# Mutations in a nanobody against a protein-tyrosine phosphatase

The target was a protein-tyrosine phosphatase, or possibly one domain of it, from the insect group Auchenorrhyncha. The site comprised a β-strand, neighbouring loops and part of a helix.

Target sequence: MTVEVDSCPQQENDLGGDNNQKKTAVSDLFSISEVAPELLLCGAAAVNEDSLKAAGGVDCVISAAPELPPPPLPPQSLIMVLRIPVLDNLSEDILTHLHRVADCINEIKCKGGRTLVHCVAGVSRSASLCLAYLIKYHNMSLRRAFQHLRSRRRCVRPNSHFFYQLIQFEREVKGKASVEMRHNPAARAIIPDVYEEEYVKTLHYQNRNIGRH

Starting nanobody: QVQLVESGGGLVQAGGSLRLSCAASGLTFRLPTMAWFRRAPGKEREFVAAILTLWGETYYADSVKGRFTISRDHAKNTVSLQMNSLRPEDTAVYYCAADQTFDERTSGPVEAYAYWGQGTRVTVSA

A model of the two together, with the target as the first chain:
Amino acid sequence: MTVEVDSCPQQENDLGGDNNQKKTAVSDLFSISEVAPELLLCGAAAVNEDSLKAAGGVDCVISAAPELPPPPLPPQSLIMVLRIPVLDNLSEDILTHLHRVADCINEIKCKGGRTLVHCVAGVSRSASLCLAYLIKYHNMSLRRAFQHLRSRRRCVRPNSHFFYQLIQFEREVKGKASVEMRHNPAARAIIPDVYEEEYVKTLHYQNRNIGRH
Amino acid sequence: QVQLVESGGGLVQAGGSLRLSCAASGLTFRLPTMAWFRRAPGKEREFVAAILTLWGETYYADSVKGRFTISRDHAKNTVSLQMNSLRPEDTAVYYCAADQTFDERTSGPVEAYAYWGQGTRVTVSA
């Protein structure tokens, strides 16, 4: 029943909250978000030589969109490309990639380089990889990493299966979890608690209708 | 411009050992995939060994498993091939190859590598 889409701009199952949030999501399709000085996040539409140069250049591109062709970068480009074979659906295993990708980003940073991480829309897969890096190398809880990432790119929303896997990753790295998975009646699904605000308006509507026949 | 330079080739008796080295120059960051191929006289280039330099995973052709070891130097942009228990059929020109793209789903056929060295000759006498 619950379908999560790795897309930006806003989806039909968005919170229905602040209208400014909905309109901001539309502009993110073609933007590159700076998560940290060493780390950029975007969707596939922003990955081309001109856009990367305009963003100040990168030394590594991590592509979590196996359904798309390789990024359109010239062969003579000296940009390292890592393709991560994970689809954006509720049966995919991203956890097996989290340590390796986080370690790669940190290695590039330690040599003075910058990494761009992308998927199709820069919402779910690539965001999950960025969260893993923030947890492991910026010493953030998953909750704080998610808040930070969303402050830099509003459309960030890993699917709930990836969020569950990020909670396991946080336990591995930090010994505790900062986010809980909870059943939400409005979502009709188990979701991370950080998504509960998205459903407050929908839940009020549903509760208002329950007393009617 | 990226350049790959092989060294360490030579003449050796069967049962002996050689160590080949490949140095990459002309770029700031290491290439994520590096490999060795070989071409025996009158034959096509064939895969010998590869290493995914970021994670250290190694792959070998069946004909060299247990005898050859590919390794990397983290501090340098170099890859080595330790060749033990050499046989006359190991006689070939050995080429270093590299690519800027890593994709876990594929092994590295010849077409997967954009950069190639000029080769170093290995002769194994009976």

All structures and binding outcomes here were computed, not measured. Residues are numbered sequentially along each chain, without an antibody numbering scheme.

In the starting model, the nanobody's third binding loop, CDR3, paired its backbone with target Val81 and Arg83, while CDR1 and CDR2 met nearby side chains. Each mutant was built on, and compared with, the best design so far, called the working design.

## p.Glu104Ile

The binder was changed by p.Glu104Ile, and predicted binding was impaired. In CDR3, Glu104 had rested against target Pro85 and formed a salt bridge with target Arg100. Isoleucine cannot pair charges, a plausible cause, although the mutant could not be placed reliably on the target.

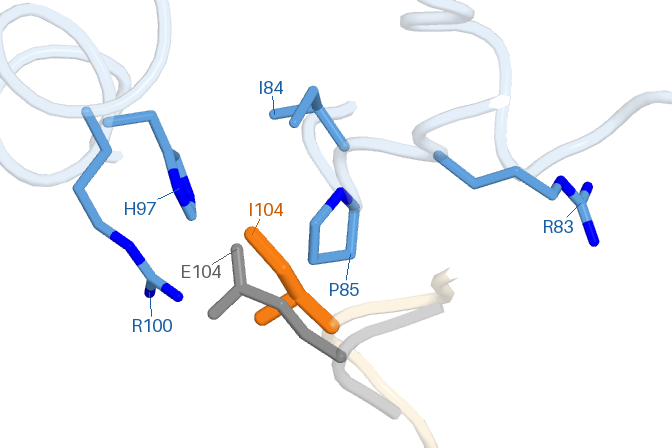
The p.Glu104Ile site near target Pro85 and Arg100, with the old side chain gray, the new one orange and target residues blue. Dashes in these pictures mark polar contacts in a single prediction; some don't hold up in repeat predictions, and the text doesn't count them.

## p.Arg30Lys

For p.Arg30Lys, predicted binding moved in neither direction, and the working design was retained. Arg30 in CDR1 had formed a salt bridge with target Glu107, whereas lysine only grazed target Met80. That particular bridge therefore seemed dispensable.

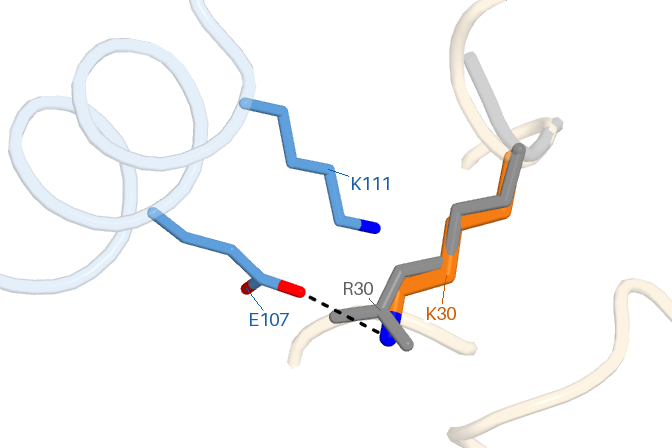
The p.Arg30Lys site with target Glu107 and Lys111.

## p.Tyr115Ile

Between p.Tyr115Ile and the working design, the predicted advantage lay with the working design. Tyr115 in CDR3 had only brushed target Pro75 and Leu78, and the mutant's placement was uncertain. Such light contacts did not explain the loss.

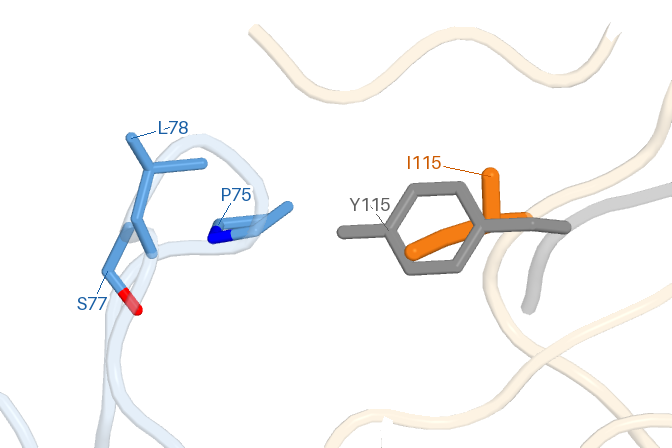
The p.Tyr115Ile site with target Pro75, Ser77 and Leu78.

## p.Asp103Ser

When p.Asp103Ser was evaluated, the result was a looser predicted binder. Asp103 in CDR3 had lain against target Arg83 in a salt bridge. No dependable arrangement emerged for the mutant, but neutral serine would be a poorer partner for that positive charge.

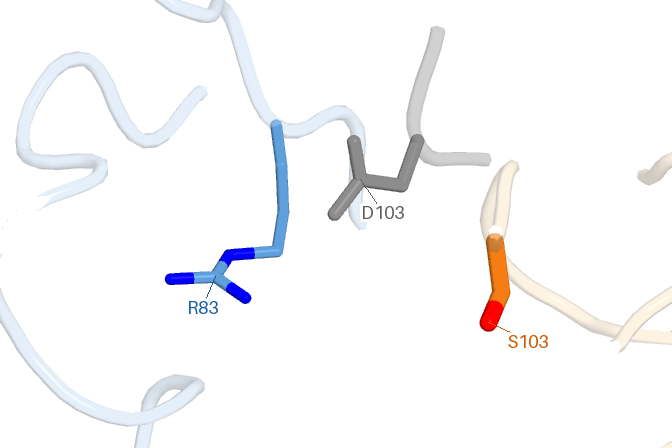
The p.Asp103Ser mutant laid onto the working design's pose, beside target Arg83.

## p.Arg105Val

The change p.Arg105Val impaired predicted binding. Arg105 in CDR3 had touched target Pro85 while sitting close to the like charge of target Arg83. Removing that repulsion might have helped, yet the valine mutant had no trustworthy binding geometry. Arginine's reach may have outweighed the cost of its charge.

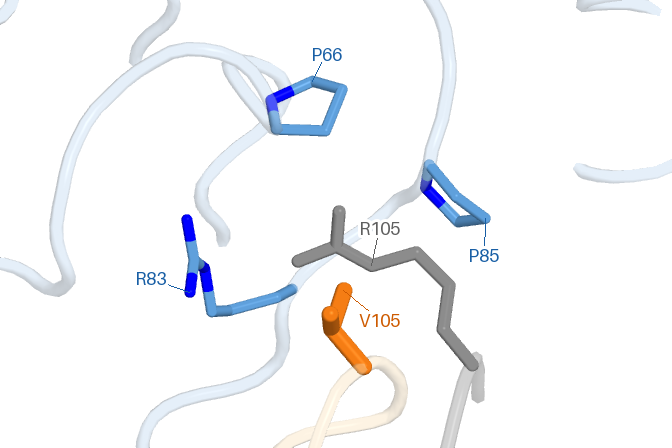
The p.Arg105Val site with target Pro66, Arg83 and Pro85.

## p.Phe29His

With p.Phe29His, predicted binding went down. Phe29 in CDR1 had leaned on target Asp59 and Lys111. Histidine offers a smaller, more polar ring, but the modelled complex was too uncertain to show why it fared worse.

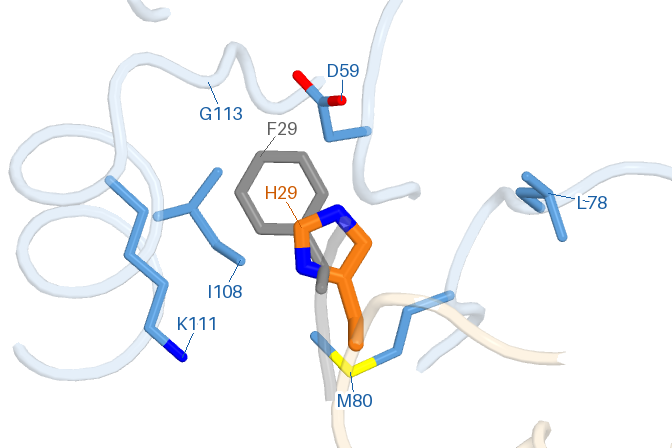
The p.Phe29His site with target Asp59, Ile108 and Lys111.

## p.Arg105Asp

Comparing p.Arg105Asp with the working design gave the latter the predicted edge. In principle, aspartate could have turned repulsion from target Arg83 into attraction, but no reliable complex resulted. Like valine, it may have been too short to replace arginine against target Pro85.

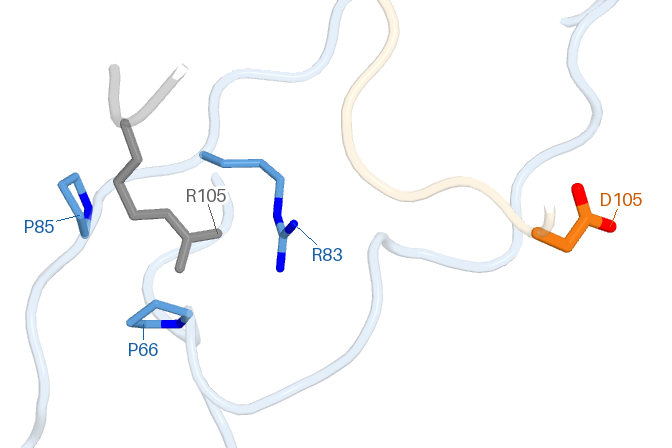
The p.Arg105Asp mutant laid onto the working design's pose, near target Pro66, Arg83 and Pro85.

## p.Arg30Asp/p.Trp55Gln

The double mutant p.Arg30Asp/p.Trp55Gln was predicted to bind more loosely than the working design. Binder Arg30 had paired with target Glu107, and Trp55 in CDR2 had lain against target Arg100. Either charge reversal or loss of the broad aromatic ring could have hurt. With both changed and the docking uncertain, neither could be singled out.

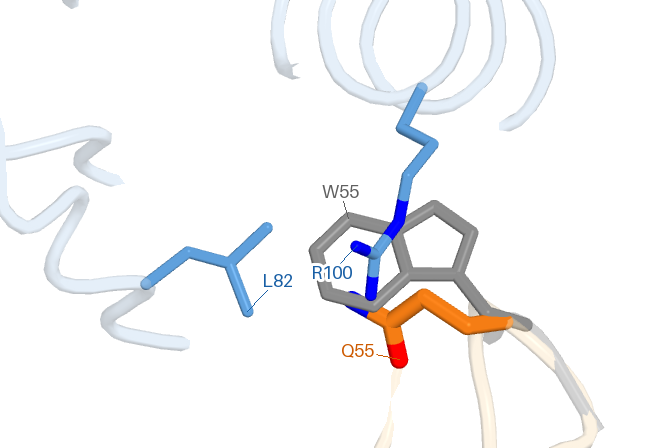
The p.Trp55Gln site, with the mutant laid onto the working design's pose, near target Leu82 and Arg100.

## p.Gly26Leu/p.Arg105Tyr

The binder received p.Gly26Leu/p.Arg105Tyr, and weaker predicted binding followed. Gly26 in CDR1 had skimmed target Leu78, and Arg105 had met target Pro85. The mutant's contacts could not be assigned. Tyrosine became another unhelpful replacement for Arg105, although losing glycine's flexibility could equally have been responsible.

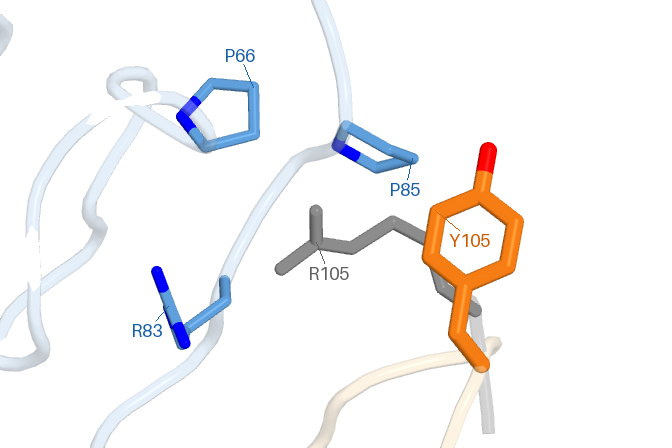
The p.Arg105Tyr site with target Pro66, Arg83 and Pro85.

## p.Leu52Asn

With p.Leu52Asn, predicted binding went up, and this mutant replaced the start as the working design. Neither side chain at this CDR2 position contacted the target consistently. Elsewhere, binder Arg105 gave up target Pro85 and gained a hydrogen bond to the backbone of target Pro66, while binder Phe102 lost its packing against target Leu82. The benefit was probably indirect, perhaps through a shift in CDR3.

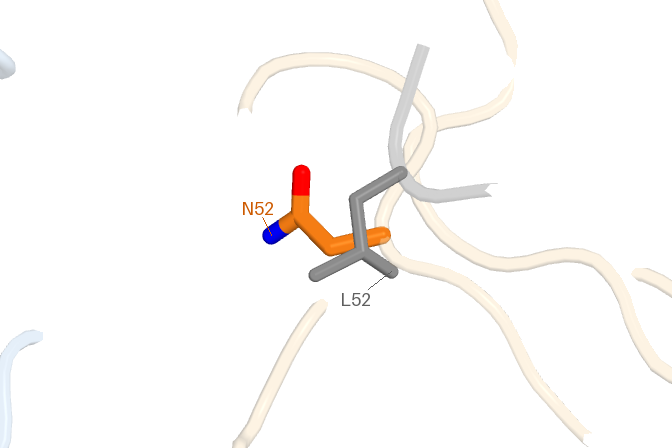
The p.Leu52Asn site, with no target residue close enough to be drawn.

## p.Asp103Phe

Against p.Asp103Phe, the working design held a large predicted advantage. Phenylalanine replaced the salt-bridge partner of target Arg83 with a bulky, uncharged ring, and the mutant found no convincing placement. Together with the serine result, this suggested that the position needed its negative charge.

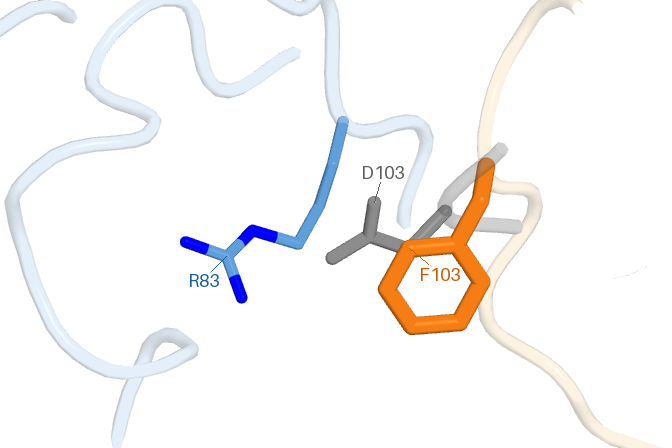
The p.Asp103Phe site with target Arg83.

## p.Gln100Arg

Evaluation of p.Gln100Arg gave a tighter predicted binder, which became the working design. Gln100 in CDR3 had hydrogen-bonded to the backbone of target Ile79 and paired its own backbone with target Val81. Arginine kept those bonds, added others to the backbone of target Leu73, Pro74 and Ser77 and to the Ser77 side chain, and nestled against Val81.

Its long side chain, tipped with hydrogen-bond donors, probably suited this loop's carbonyl oxygens. Binder Val2 also gained contact with target Leu78, while binder Leu54 lost contact with target Met80.

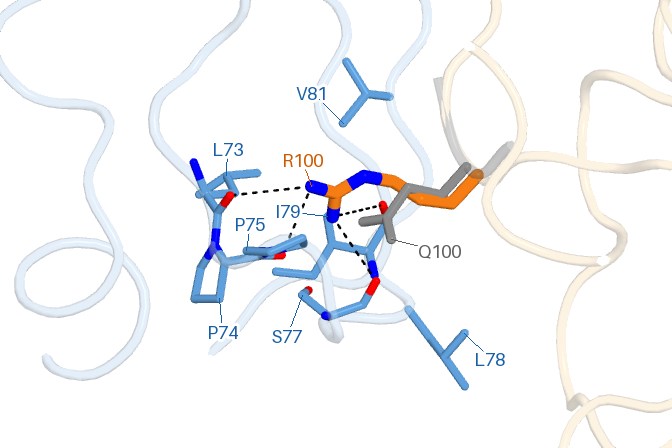
The p.Gln100Arg site with target Leu73, Pro74, Ser77, Ile79 and Val81.

## p.Phe102Asn

Changing the binder by p.Phe102Asn greatly impaired predicted binding. Phe102 in CDR3 had made backbone-to-backbone hydrogen bonds with target Val81 and Arg83. Asparagine kept the former and touched target Leu82, but its bond to the Arg83 backbone was no longer a main-chain pairing.

Binder Arg100 gained packing against target Leu73 but lost its bond to the target Ser77 backbone, and binder Val2 left target Leu78. Phenylalanine, which favors extended conformations, may have kept CDR3 aligned with the strand.

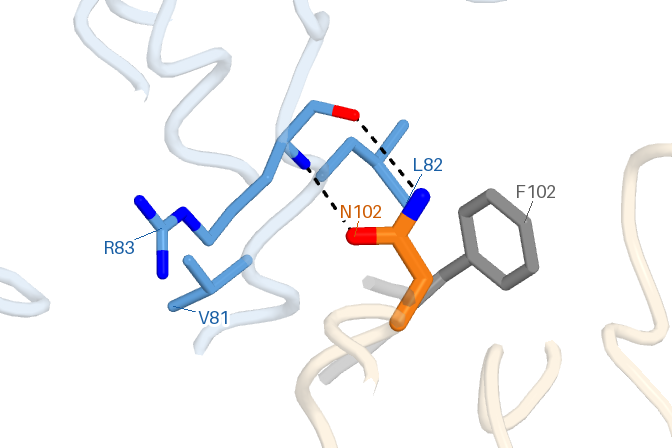
The p.Phe102Asn site with target Val81, Leu82 and Arg83.

## p.Glu57Asp/p.Pro109Arg

For p.Glu57Asp/p.Pro109Arg, predicted binding moved upward, and both mutations were carried forward. In CDR2, the shorter Asp57 preserved the salt bridge with target Arg100. At position 109 in CDR3, neither proline nor arginine made lasting contact with the target. The contacts did not explain the gain, and neither mutation was tested alone.

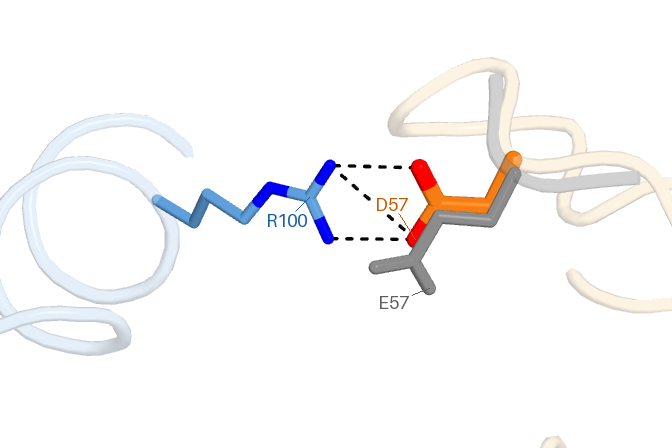
The p.Glu57Asp site with target Arg100.

## p.Thr101Ile

The comparison of p.Thr101Ile with the working design ended in a predicted tie, so threonine stayed. Both side chains at this CDR3 position lay against target Val81 and Arg83. Binder Arg100 gained packing against target Ser77, while binder Val2 lost target Leu78. The shared β-branched shape may have mattered more than threonine's hydroxyl.

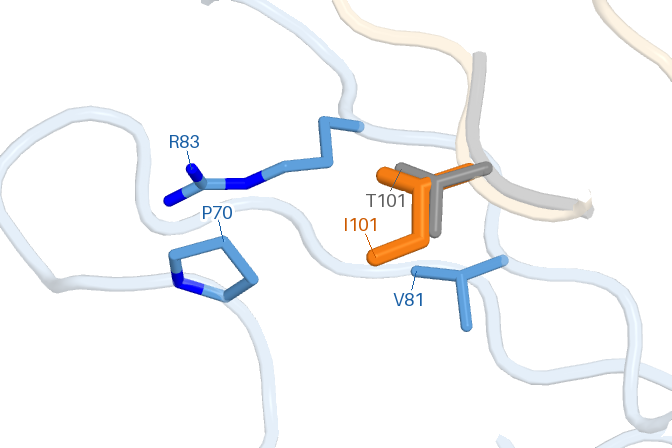
The p.Thr101Ile site with target Pro70, Val81 and Arg83.

## p.Pro32Tyr/p.Arg100Tyr

When p.Pro32Tyr/p.Arg100Tyr was evaluated, it was predicted to bind far more loosely. Pro32 in CDR1 had fitted against target Met80 and Leu82, while binder Arg100 had bonded to the backbone of target Leu73, Pro74 and Ser77. The mutant could not be positioned with confidence. Tyrosine might have crowded the first site or failed to replace the bonds at the second, but these effects were not separated.

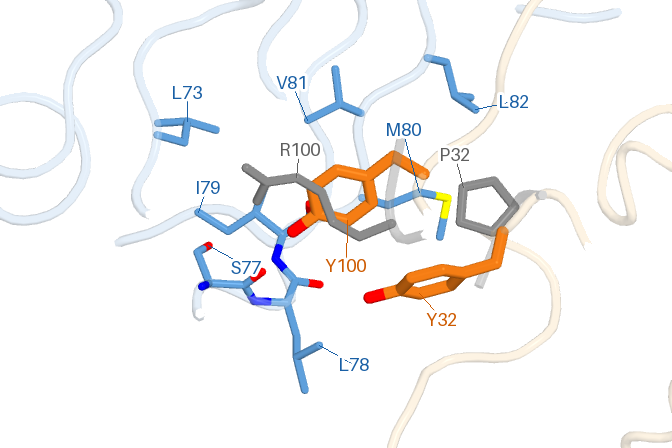
The p.Pro32Tyr/p.Arg100Tyr mutant laid onto the working design's pose, near target Leu73, Ser77, Met80 and Leu82.

## p.Phe29Asp

The binder was changed by p.Phe29Asp, which enhanced predicted binding and was kept. Phe29 had rested against target Asp59, Ile108 and Lys111, whereas aspartate only brushed target Met80. Its neighbour, binder Arg30, switched its salt bridge from target Glu107 to Asp59 and escaped the like charge of target Lys111.

That rearrangement may have outweighed the lost packing. Histidine had fared worse here, albeit in an earlier working design, so merely removing phenylalanine did not appear sufficient.

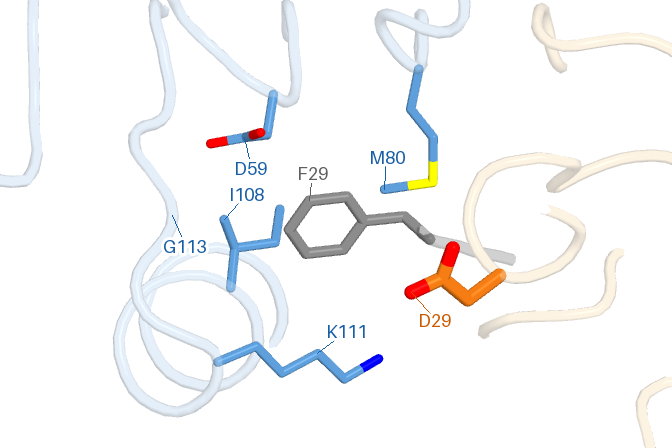
The p.Phe29Asp site with target Asp59, Met80, Ile108 and Lys111.

## The final design

The best design combined p.Phe29Asp/p.Leu52Asn/p.Glu57Asp/p.Gln100Arg/p.Pro109Arg. It ranked far above the start in predicted binding, and its interface was modelled with confidence.

Final sequence: QVQLVESGGGLVQAGGSLRLSCAASGLTDRLPTMAWFRRAPGKEREFVAAINTLWGDTYYADSVKGRFTISRDHAKNTVSLQMNSLRPEDTAVYYCAADRTFDERTSGRVEAYAYWGQGTRVTVSA

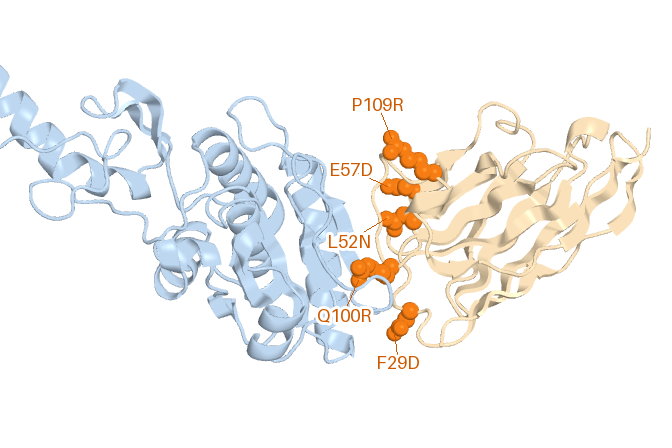
The final complex, with the target pale blue, the binder pale orange and side chains that differ from the start as orange spheres.

## What this target wants from a binder

The predictions favored a CDR3 whose residues 100 to 103 ran along the target strand. They preferred arginine at 100 to reach the adjoining loop's backbone, a β-branched residue at 101, phenylalanine at 102, and aspartate at 103 facing target Arg83. Binder Arg105, which ended up bonded to target Pro66, outranked every mutant that replaced it, despite a nearby like charge.

Around this core, the favored design placed nonpolar Pro32 and Leu54 over target Met80 and Leu82, and met target Arg100 with Trp55 and an acid at 57. Aspartate at binder position 29, beside an Arg30 paired with target Asp59, and asparagine at 52 seemed to help indirectly.

The predictions argued against neutralizing binder Asp103, putting asparagine at 102, shortening Arg105, or placing tyrosines at 32 and 100 together. They also disfavored histidine at 29 and isoleucine at 104 or 115, although those binder positions were not among the final design's main contacts.